Designing an antibody against a fungal carrier domain

The binder covers a largely helical patch, mixing hydrophobic and polar side chains with exposed loop backbone, on the carrier domain of nonribosomal peptide synthetase 2 from Cochliobolus heterostrophus. All structures and binding effects described here come from computer prediction, not laboratory measurement.

Target sequence: EQWSKQEEKLRDVMLEALGADHESMSKNTSFYELGMDSISVIGVTQSLKQSGFTKVTTSMILQCPTIRRLAKSLAANS

Starting antibody Fv: VH: QVQLVQSGAEVRKPGASVKVSCKASGDTSSIDLFSWVRQAPGQGLEWMGSIVPGYDVTAYAQKFQGRVTITADESTSTAYMELSSLRSEDTAIYYCARALVPYLYFDSWGKGTLVTVSS VL: DIQMTQSPSTLSASIGDRVTITCRASEGIYKRLAWYQQKPGKAPKLLIYKASTLQSGAPSRFSGSGSGTDFTLTISSLQPDDFATYYCQQYGYKEFTFGGGTKLEIK

Computed backbone of the complex, before any changes:
Amino acid sequence: EQWSKQEEKLRDVMLEALGADHESMSKNTSFYELGMDSISVIGVTQSLKQSGFTKVTTSMILQCPTIRRLAKSLAANS
Amino acid sequence: QVQLVQSGAEVRKPGASVKVSCKASGDTSSIDLFSWVRQAPGQGLEWMGSIVPGYDVTAYAQKFQGRVTITADESTSTAYMELSSLRSEDTAIYYCARALVPYLYFDSWGKGTLVTVSS
Amino acid sequence: DIQMTQSPSTLSASIGDRVTITCRASEGIYKRLAWYQQKPGKAPKLLIYKASTLQSGAPSRFSGSGSGTDFTLTISSLQPDDFATYYCQQYGYKEFTFGGGTKLEIK
Repeated sequence: EQWSKQEEKLRDVMLEALGADHESMSKNTSFYELGMDSISVIGVTQSLKQSGFTKVTTSMILQCPTIRRLAKSLAANS
Repeated sequence: QVQLVQSGAEVRKPGASVKVSCKASGDTSSIDLFSWVRQAPGQGLEWMGSIVPGYDVTAYAQKFQGRVTITADESTSTAYMELSSLRSEDTAIYYCARALVPYLYFDSWGKGTLVTVSS
Repeated sequence: DIQMTQSPSTLSASIGDRVTITCRASEGIYKRLAWYQQKPGKAPKLLIYKASTLQSGAPSRFSGSGSGTDFTLTISSLQPDDFATYYCQQYGYKEFTFGGGTKLEIK
């Protein structure tokens, strides 16, 4: 499956923040399956903001917990 | 490097409360997670709870739920831990520790605050 | 929460020995594991994070390995400064939990 530049950037930030391997994440892999919880989502949000996704919110990540859904949500809100 | 400076030793009677502070200084280019970890004499390390200042989001170990309150003052870069209904088993060294968000391992530790609970 | 079982609880070794300490998680934690060294009367000090990444300033004789549930800390050639208690710790998955510790003593 082809990844956009935005999706690749999201994936790389998420893998680092959640401590998971490249092989463990597809566009449809739930961040909850990778260990995201009420504390780690705060760190994820800040990492994404620091990487240039300045409009991202904790609520957005919790509601859109895959690369595919989060990227779609971010594109809709830009 | 971040330095964590903790308040001084405390002596309390059973049933009382204690509040320990932890002031951070140094490189603040990243968002900090402050955690409190205690160690009873001759025992291992035990996580009590954490806070992300600025978001005022806390988490507590189930063992301490209802007795521990963790707060922070972002303007002074200081975290606080208050433990209530003290028992002799709460005698321990209480460490504050910092994790760089999003990396949730503790890369900086305070020197510890001895809390002694005795009749 | 995730239980961290550390073994052995006490280990006696001689200077120059290769030492291995193990840590087992009750559930998969990927590589979200840290190792700490603690000397008597001192705060713990981070040695290894992400299971195998050596903390800046830590001696290169320390290494870590593992993923999922089984993790090891290895000291390739034990030095006098290495006699301490070592703790593993899982991070960022529900509650942060520590192993019970391994006290490394001089033989």

Numbering runs sequentially along each chain. Binder residues are marked heavy or light, and unmarked residues belong to the target. Each variant is made from, and compared with, the best design so far, called the incumbent.

Heavy Val52, in CDR-H2, only grazes Ile42. What does the longer side chain of heavy V52L do?

Prediction: binding is stronger, and this variant becomes the incumbent. Leucine packs against Ile42, plausibly because it reaches farther, though heavy Val57 loses that contact. CDR-H3 also gains packing on Ala17, Ser40 and Val44.

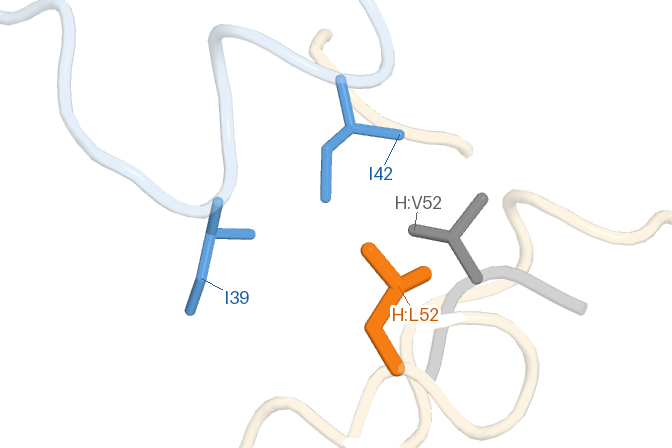
Heavy V52L beside Ile39 and Ile42, with the old side chain gray, the new one orange and target residues blue. Dashes in these pictures mark polar contacts in a single prediction; a bond that most other predictions lack is treated as absent in the text.

Heavy Tyr103 lies against Glu16 and Ala17, while light Tyr30 covers Ala20, Ser24 and Leu34 and hydrogen-bonds to the Glu33 backbone. How do heavy Y103K and light Y30P fare together?

Prediction: a large loss, with no reliable placement of the binder. Both aromatic rings are gone and proline may distort CDR-L1, but the blame cannot be divided.

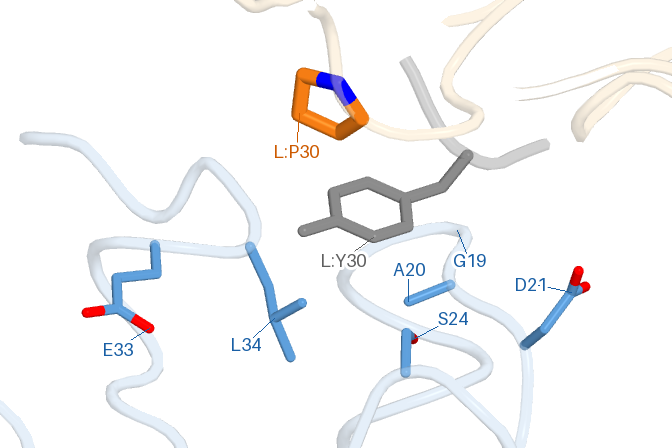
Light Y30P near Ala20, Ser24, Glu33 and Leu34.

Heavy Val101 packs on Ile39 and Gly43, and light Lys50 forms a salt bridge with Glu16. What follows from heavy V101T with light K50T?

Prediction: binding is essentially unchanged, so the incumbent stays. Heavy Thr101 makes only glancing contact and the salt bridge disappears. A new hydrogen bond from heavy Tyr103 to Glu16 may compensate.

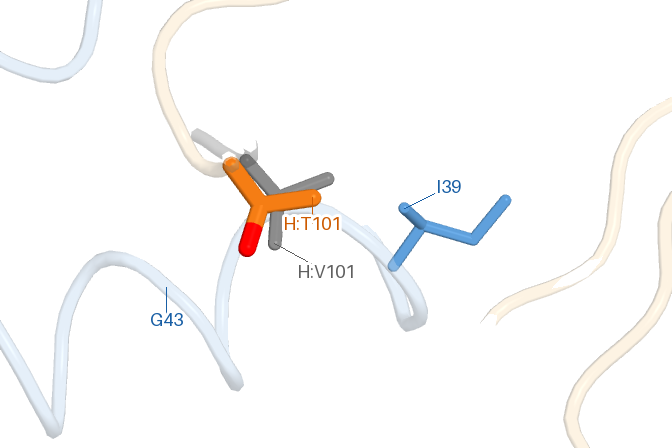
Heavy V101T beside Ile39 and Gly43.

In CDR-L1, light Lys31 touches Asp21 and bonds backbone to backbone with Gly19. Light Arg32 packs on Leu18 and Gly19 and hydrogen-bonds to the backbones of Leu18 and Leu34. What happens with light K31F and R32H?

Prediction: binding is much weaker, and the complex cannot be modelled confidently. Histidine may be too short for those backbone bonds, although the phenylalanine could also contribute.

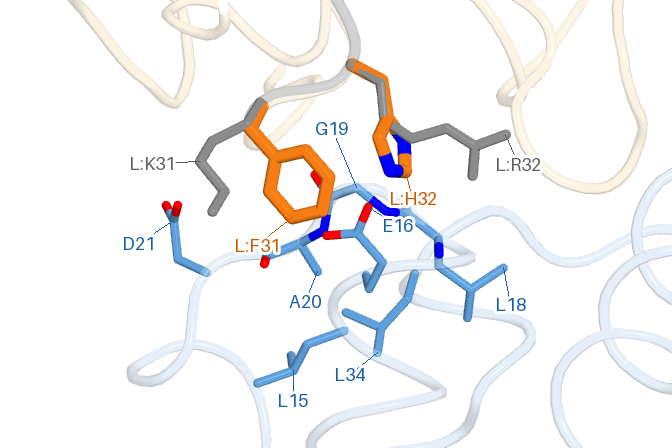
Light R32H and K31F near Leu18, Gly19, Asp21 and Leu34, with the variant laid onto the earlier design's pose.

What about light R32G alone, which removes the side chain bonded to Leu18 and Leu34?

Prediction: a large loss, again without a dependable binding mode. This single mutation isolates the position, suggesting that a long, positive side chain reaching the target's backbone carbonyls helps anchor the light chain.

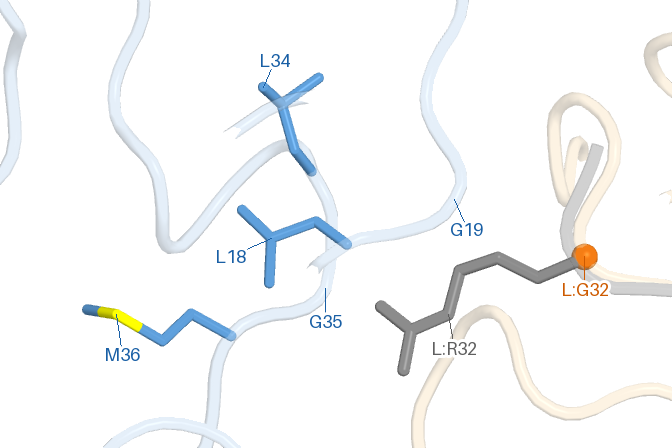
Light R32G near Leu18, Gly19 and Leu34.

Heavy Pro102, in CDR-H3, rests on Ala17, Ser40, Gly43 and Val44. Light Tyr30 covers the Leu34 patch and bonds to the Glu33 backbone. Where do heavy P102Q and light Y30F lead?

Prediction: a large gain, and both mutations carry forward. Glutamine packs on Gly43 and Gln46 and hydrogen-bonds to Gln46, Ser47 and Gln50. Phenylalanine gives up the Glu33 bond but keeps the packing and adds Gly19. An amide seems suited to that polar helix face, though neither mutation is tested alone.

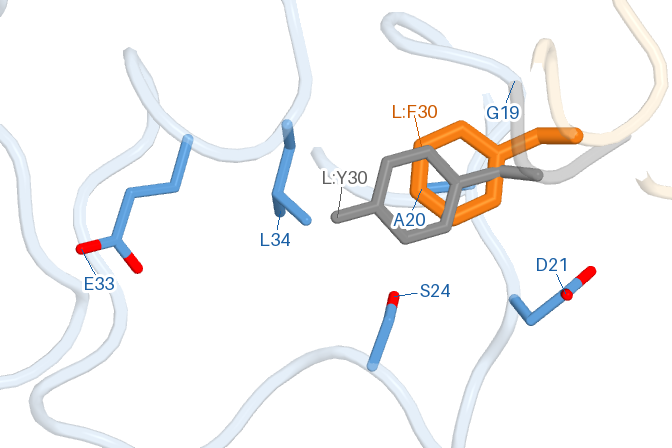
Light Y30F near Gly19, Ala20, Ser24, Glu33 and Leu34.

Heavy Tyr55, in CDR-H2, leans on Ile42. What is the effect of heavy Y55A?

Prediction: binding weakens. Alanine scarcely reaches Ile42, so the ring probably supplies useful cover for this hydrophobic side chain.

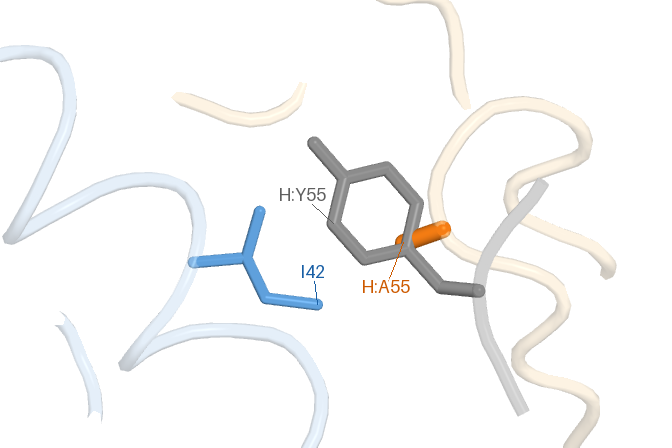
Heavy Y55A beside Ile42.

Heavy Leu33 touches Ile39, heavy Val101 touches Ile42 and Gly43, heavy Gln102 bonds to the polar helix face, and light Lys94 contacts Asp37. How does the combination of heavy L33F, V101W and Q102L with light K94R do?

Prediction: a large loss, leaving no trustworthy pose. The new rings may crowd the helix, and leucine cannot make glutamine's side-chain hydrogen bonds. No single cause is established.

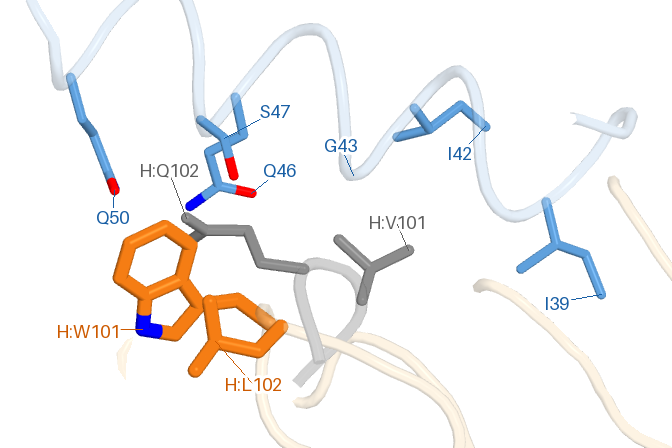
Heavy Q102L and V101W near Ile42, Gly43, Gln46, Ser47 and Gln50, with the variant laid onto the earlier design's pose.

Heavy Gln102 and light Phe30 hold their helix and loop contacts. In CDR-L3, light Gly92 brushes Gly35, Asp37 and Ser40, while light Glu95 has no steady partner. What comes of the reversions heavy Q102P and light F30Y, joined by light G92L and E95Q?

Prediction: binding is far weaker. Proline regains its old packing but loses the hydrogen bonds, and tyrosine misses Gly19. Light Leu92 packs on Gly35, and light Gln95 stays unengaged. Undoing the earlier pair is the likeliest cause.

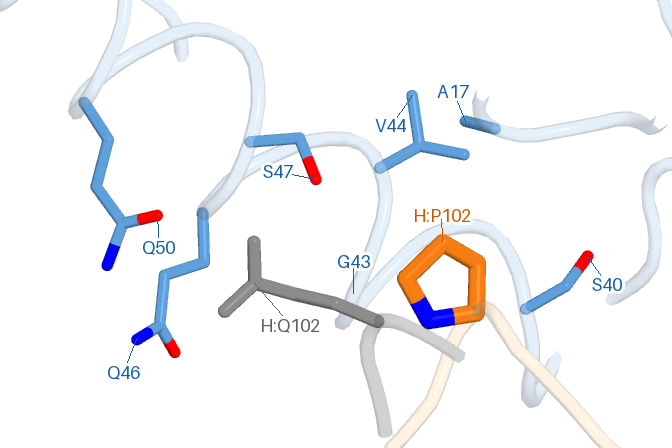
Heavy Q102P near Ser40, Gly43, Gln46, Ser47 and Gln50.

Heavy Leu104 packs on Ser40, and light Lys94 lies against Asp37, hydrogen-bonding to it through its own backbone. What do heavy L104G and light K94R bring?

Prediction: no appreciable change, and neither is kept. Glycine loses Ser40, whereas arginine forms a salt bridge with Asp37 and packs on Ile39. The effects may cancel, or both may be small.

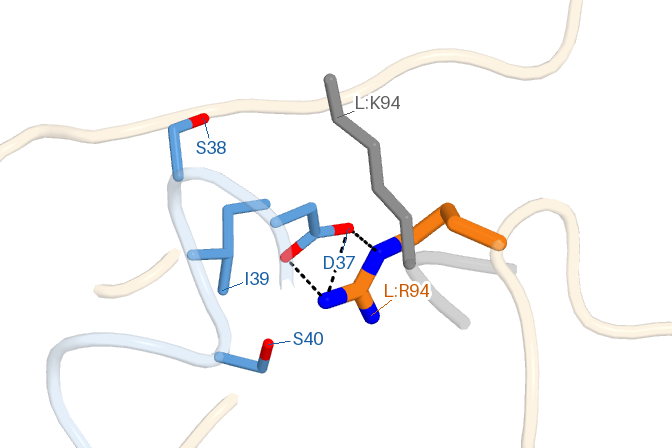
Light K94R near Asp37, Ser38, Ile39 and Ser40.

Heavy Ile31, in CDR-H1, touches Gln46, and light Phe30 spans Gly19, Ala20, Ser24 and Leu34. What results from heavy I31A with light F30M?

Prediction: a large loss. Alanine falls out of contact, methionine retains only Ala20 and Leu34, and heavy Gln102 loses its bonds to Ser47 and Gln50. Thinner packing at both edges may loosen the whole fit.

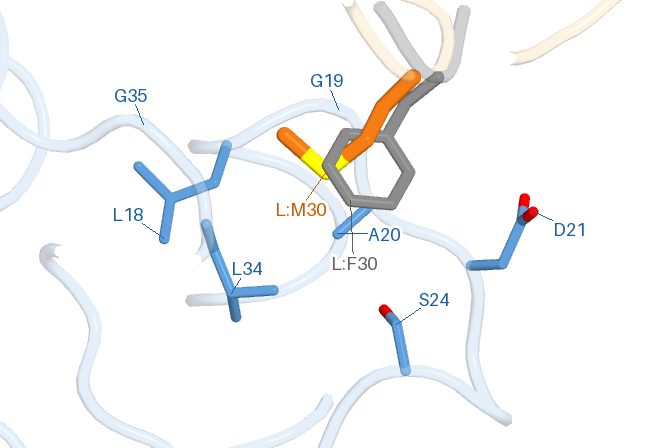
Light F30M near Gly19, Ala20, Ser24 and Leu34.

Light Gly92 only skims the loop around Gly35, on which light Tyr93 packs. What if light G92Y and Y93S move the ring back one position?

Prediction: binding is stronger, giving a new incumbent. Light Tyr92 packs on Leu34 and Gly35 and hydrogen-bonds to the Gly35 backbone, while light Ser93 just brushes Asp37. Light Lys94 gains a bond to Ser38 and packing on Ile39. The ring appears better placed, perhaps with serine making room.

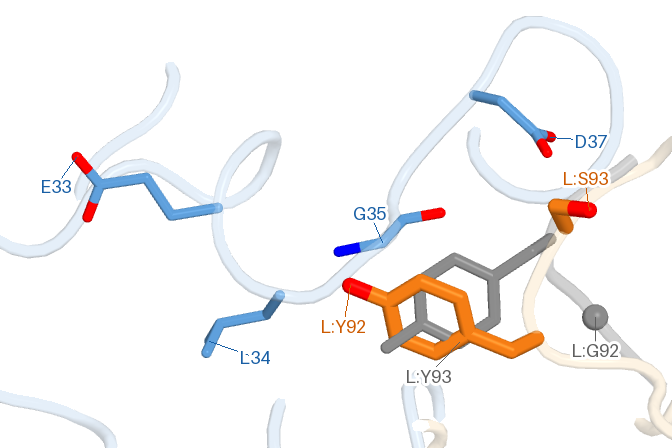
Light G92Y and Y93S near Leu34, Gly35 and Asp37.

Heavy Leu52 packs on Ile42, light Arg32 bonds to the Leu18 and Leu34 backbones, and light Thr53 and Glu95 make no steady contact. How does heavy L52V fare alongside light R32K, T53S and E95Y?

Prediction: a gain, and all four enter the incumbent. Valine now packs on Ile39 and Ile42, and heavy Ile31 and Val57 also reach Ile42, so the best size at heavy 52 may depend on context. Lysine, still long and positive, keeps the Leu18 bond but not the Leu34 one. Light Ser53 and Tyr95 remain unengaged, and the contacts do not fully explain the improvement.

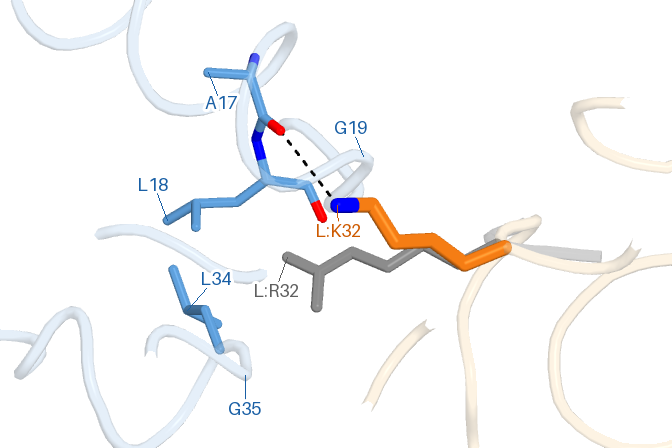
Light R32K near Leu18, Gly19 and Leu34.

Heavy Ile31 touches Ile42 and Gln46, heavy Ala99 has no steady contact, heavy Gln102 bonds to Ser47 and Gln50, and light Lys94 engages Asp37, Ser38 and Ile39. What happens with heavy I31V, A99L and Q102I plus light K94E?

Prediction: binding is much weaker. Valine keeps the same partners and leucine finds none. Isoleucine packs on Gly43 and Gln46 but loses the hydrogen bonds. Glutamate adds backbone bonds to Ser38 and Ile39, yet puts negative charge beside Asp37. The lost bonds and the repulsion are both plausible causes.

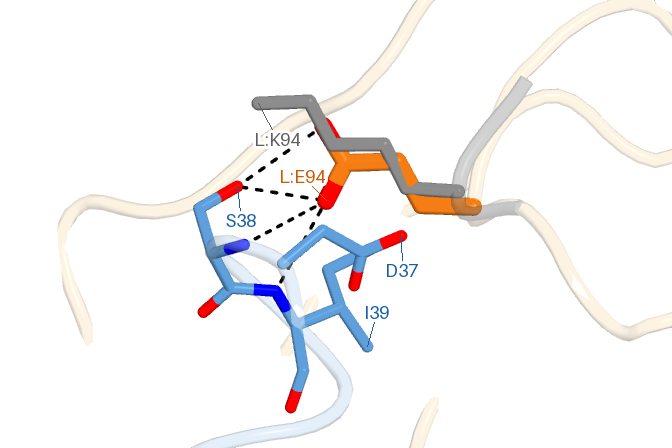
Light K94E near Asp37, Ser38 and Ile39.

Light Lys94 packs on Asp37 and Ile39 and hydrogen-bonds to Asp37 and Ser38. What does light K94N do by itself?

Prediction: a loss. Asparagine keeps the packing and the backbone bond to Asp37 but misses Ser38, and heavy Leu104 slips off Ser40. Length and positive charge, which lysine shares with arginine, probably suit this site.

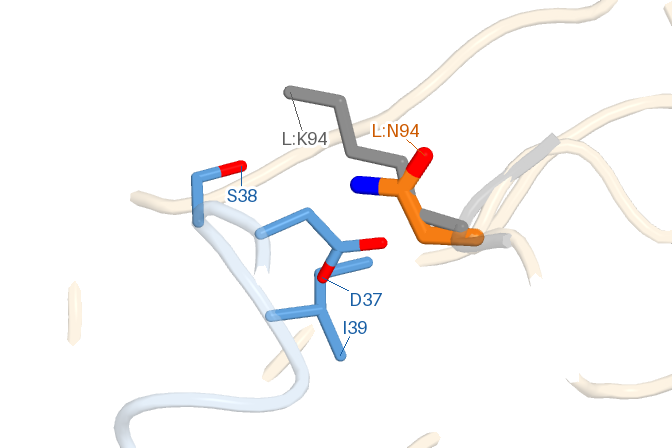
Light K94N near Asp37, Ser38 and Ile39.

The best design overall is the incumbent that introduced light R32K. It differs from the start by heavy P102Q and light Y30F, R32K, T53S, G92Y, Y93S and E95Y. Its interface is modelled confidently, and its predicted binding is far stronger.

Final design: VH: QVQLVQSGAEVRKPGASVKVSCKASGDTSSIDLFSWVRQAPGQGLEWMGSIVPGYDVTAYAQKFQGRVTITADESTSTAYMELSSLRSEDTAIYYCARALVQYLYFDSWGKGTLVTVSS VL: DIQMTQSPSTLSASIGDRVTITCRASEGIFKKLAWYQQKPGKAPKLLIYKASSLQSGAPSRFSGSGSGTDFTLTISSLQPDDFATYYCQQYYSKYFTFGGGTKLEIK

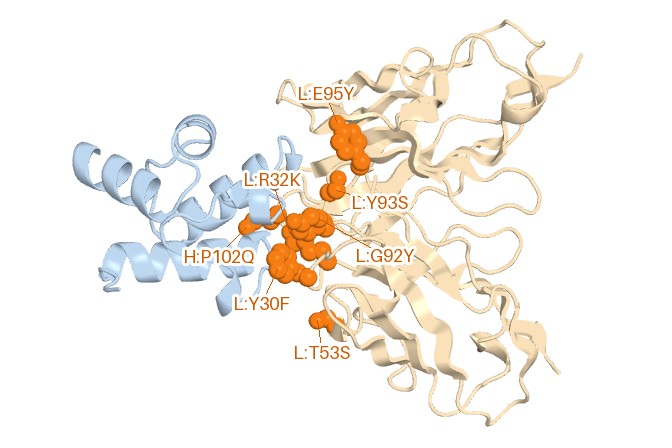
The whole final complex, with the target pale blue, the binder pale orange and side chains that differ from the start as orange spheres.

The predictions favor hydrophobic cover for Ile39 and Ile42, from aliphatic side chains at heavy 31, 33, 52, 57 and 101 and a ring at heavy 55. Near Ser47 and Gln50 they favor a hydrogen-bonding glutamine at heavy 102. They prefer aromatic rings at light 30 and 92, around Leu34 and Gly35, and long, positive side chains at light 32, for the Leu18 backbone, and light 94, beside Asp37. The salt bridge from light Lys50 to Glu16 appears more dispensable.

They disfavor stripping light 32 or heavy 55 of its bulk and shortening light 94. On weaker evidence from combined mutations, they also argue against a nonpolar heavy 102, a nonaromatic light 30, bulky rings at heavy 33 and 101, and negative charge next to Asp37.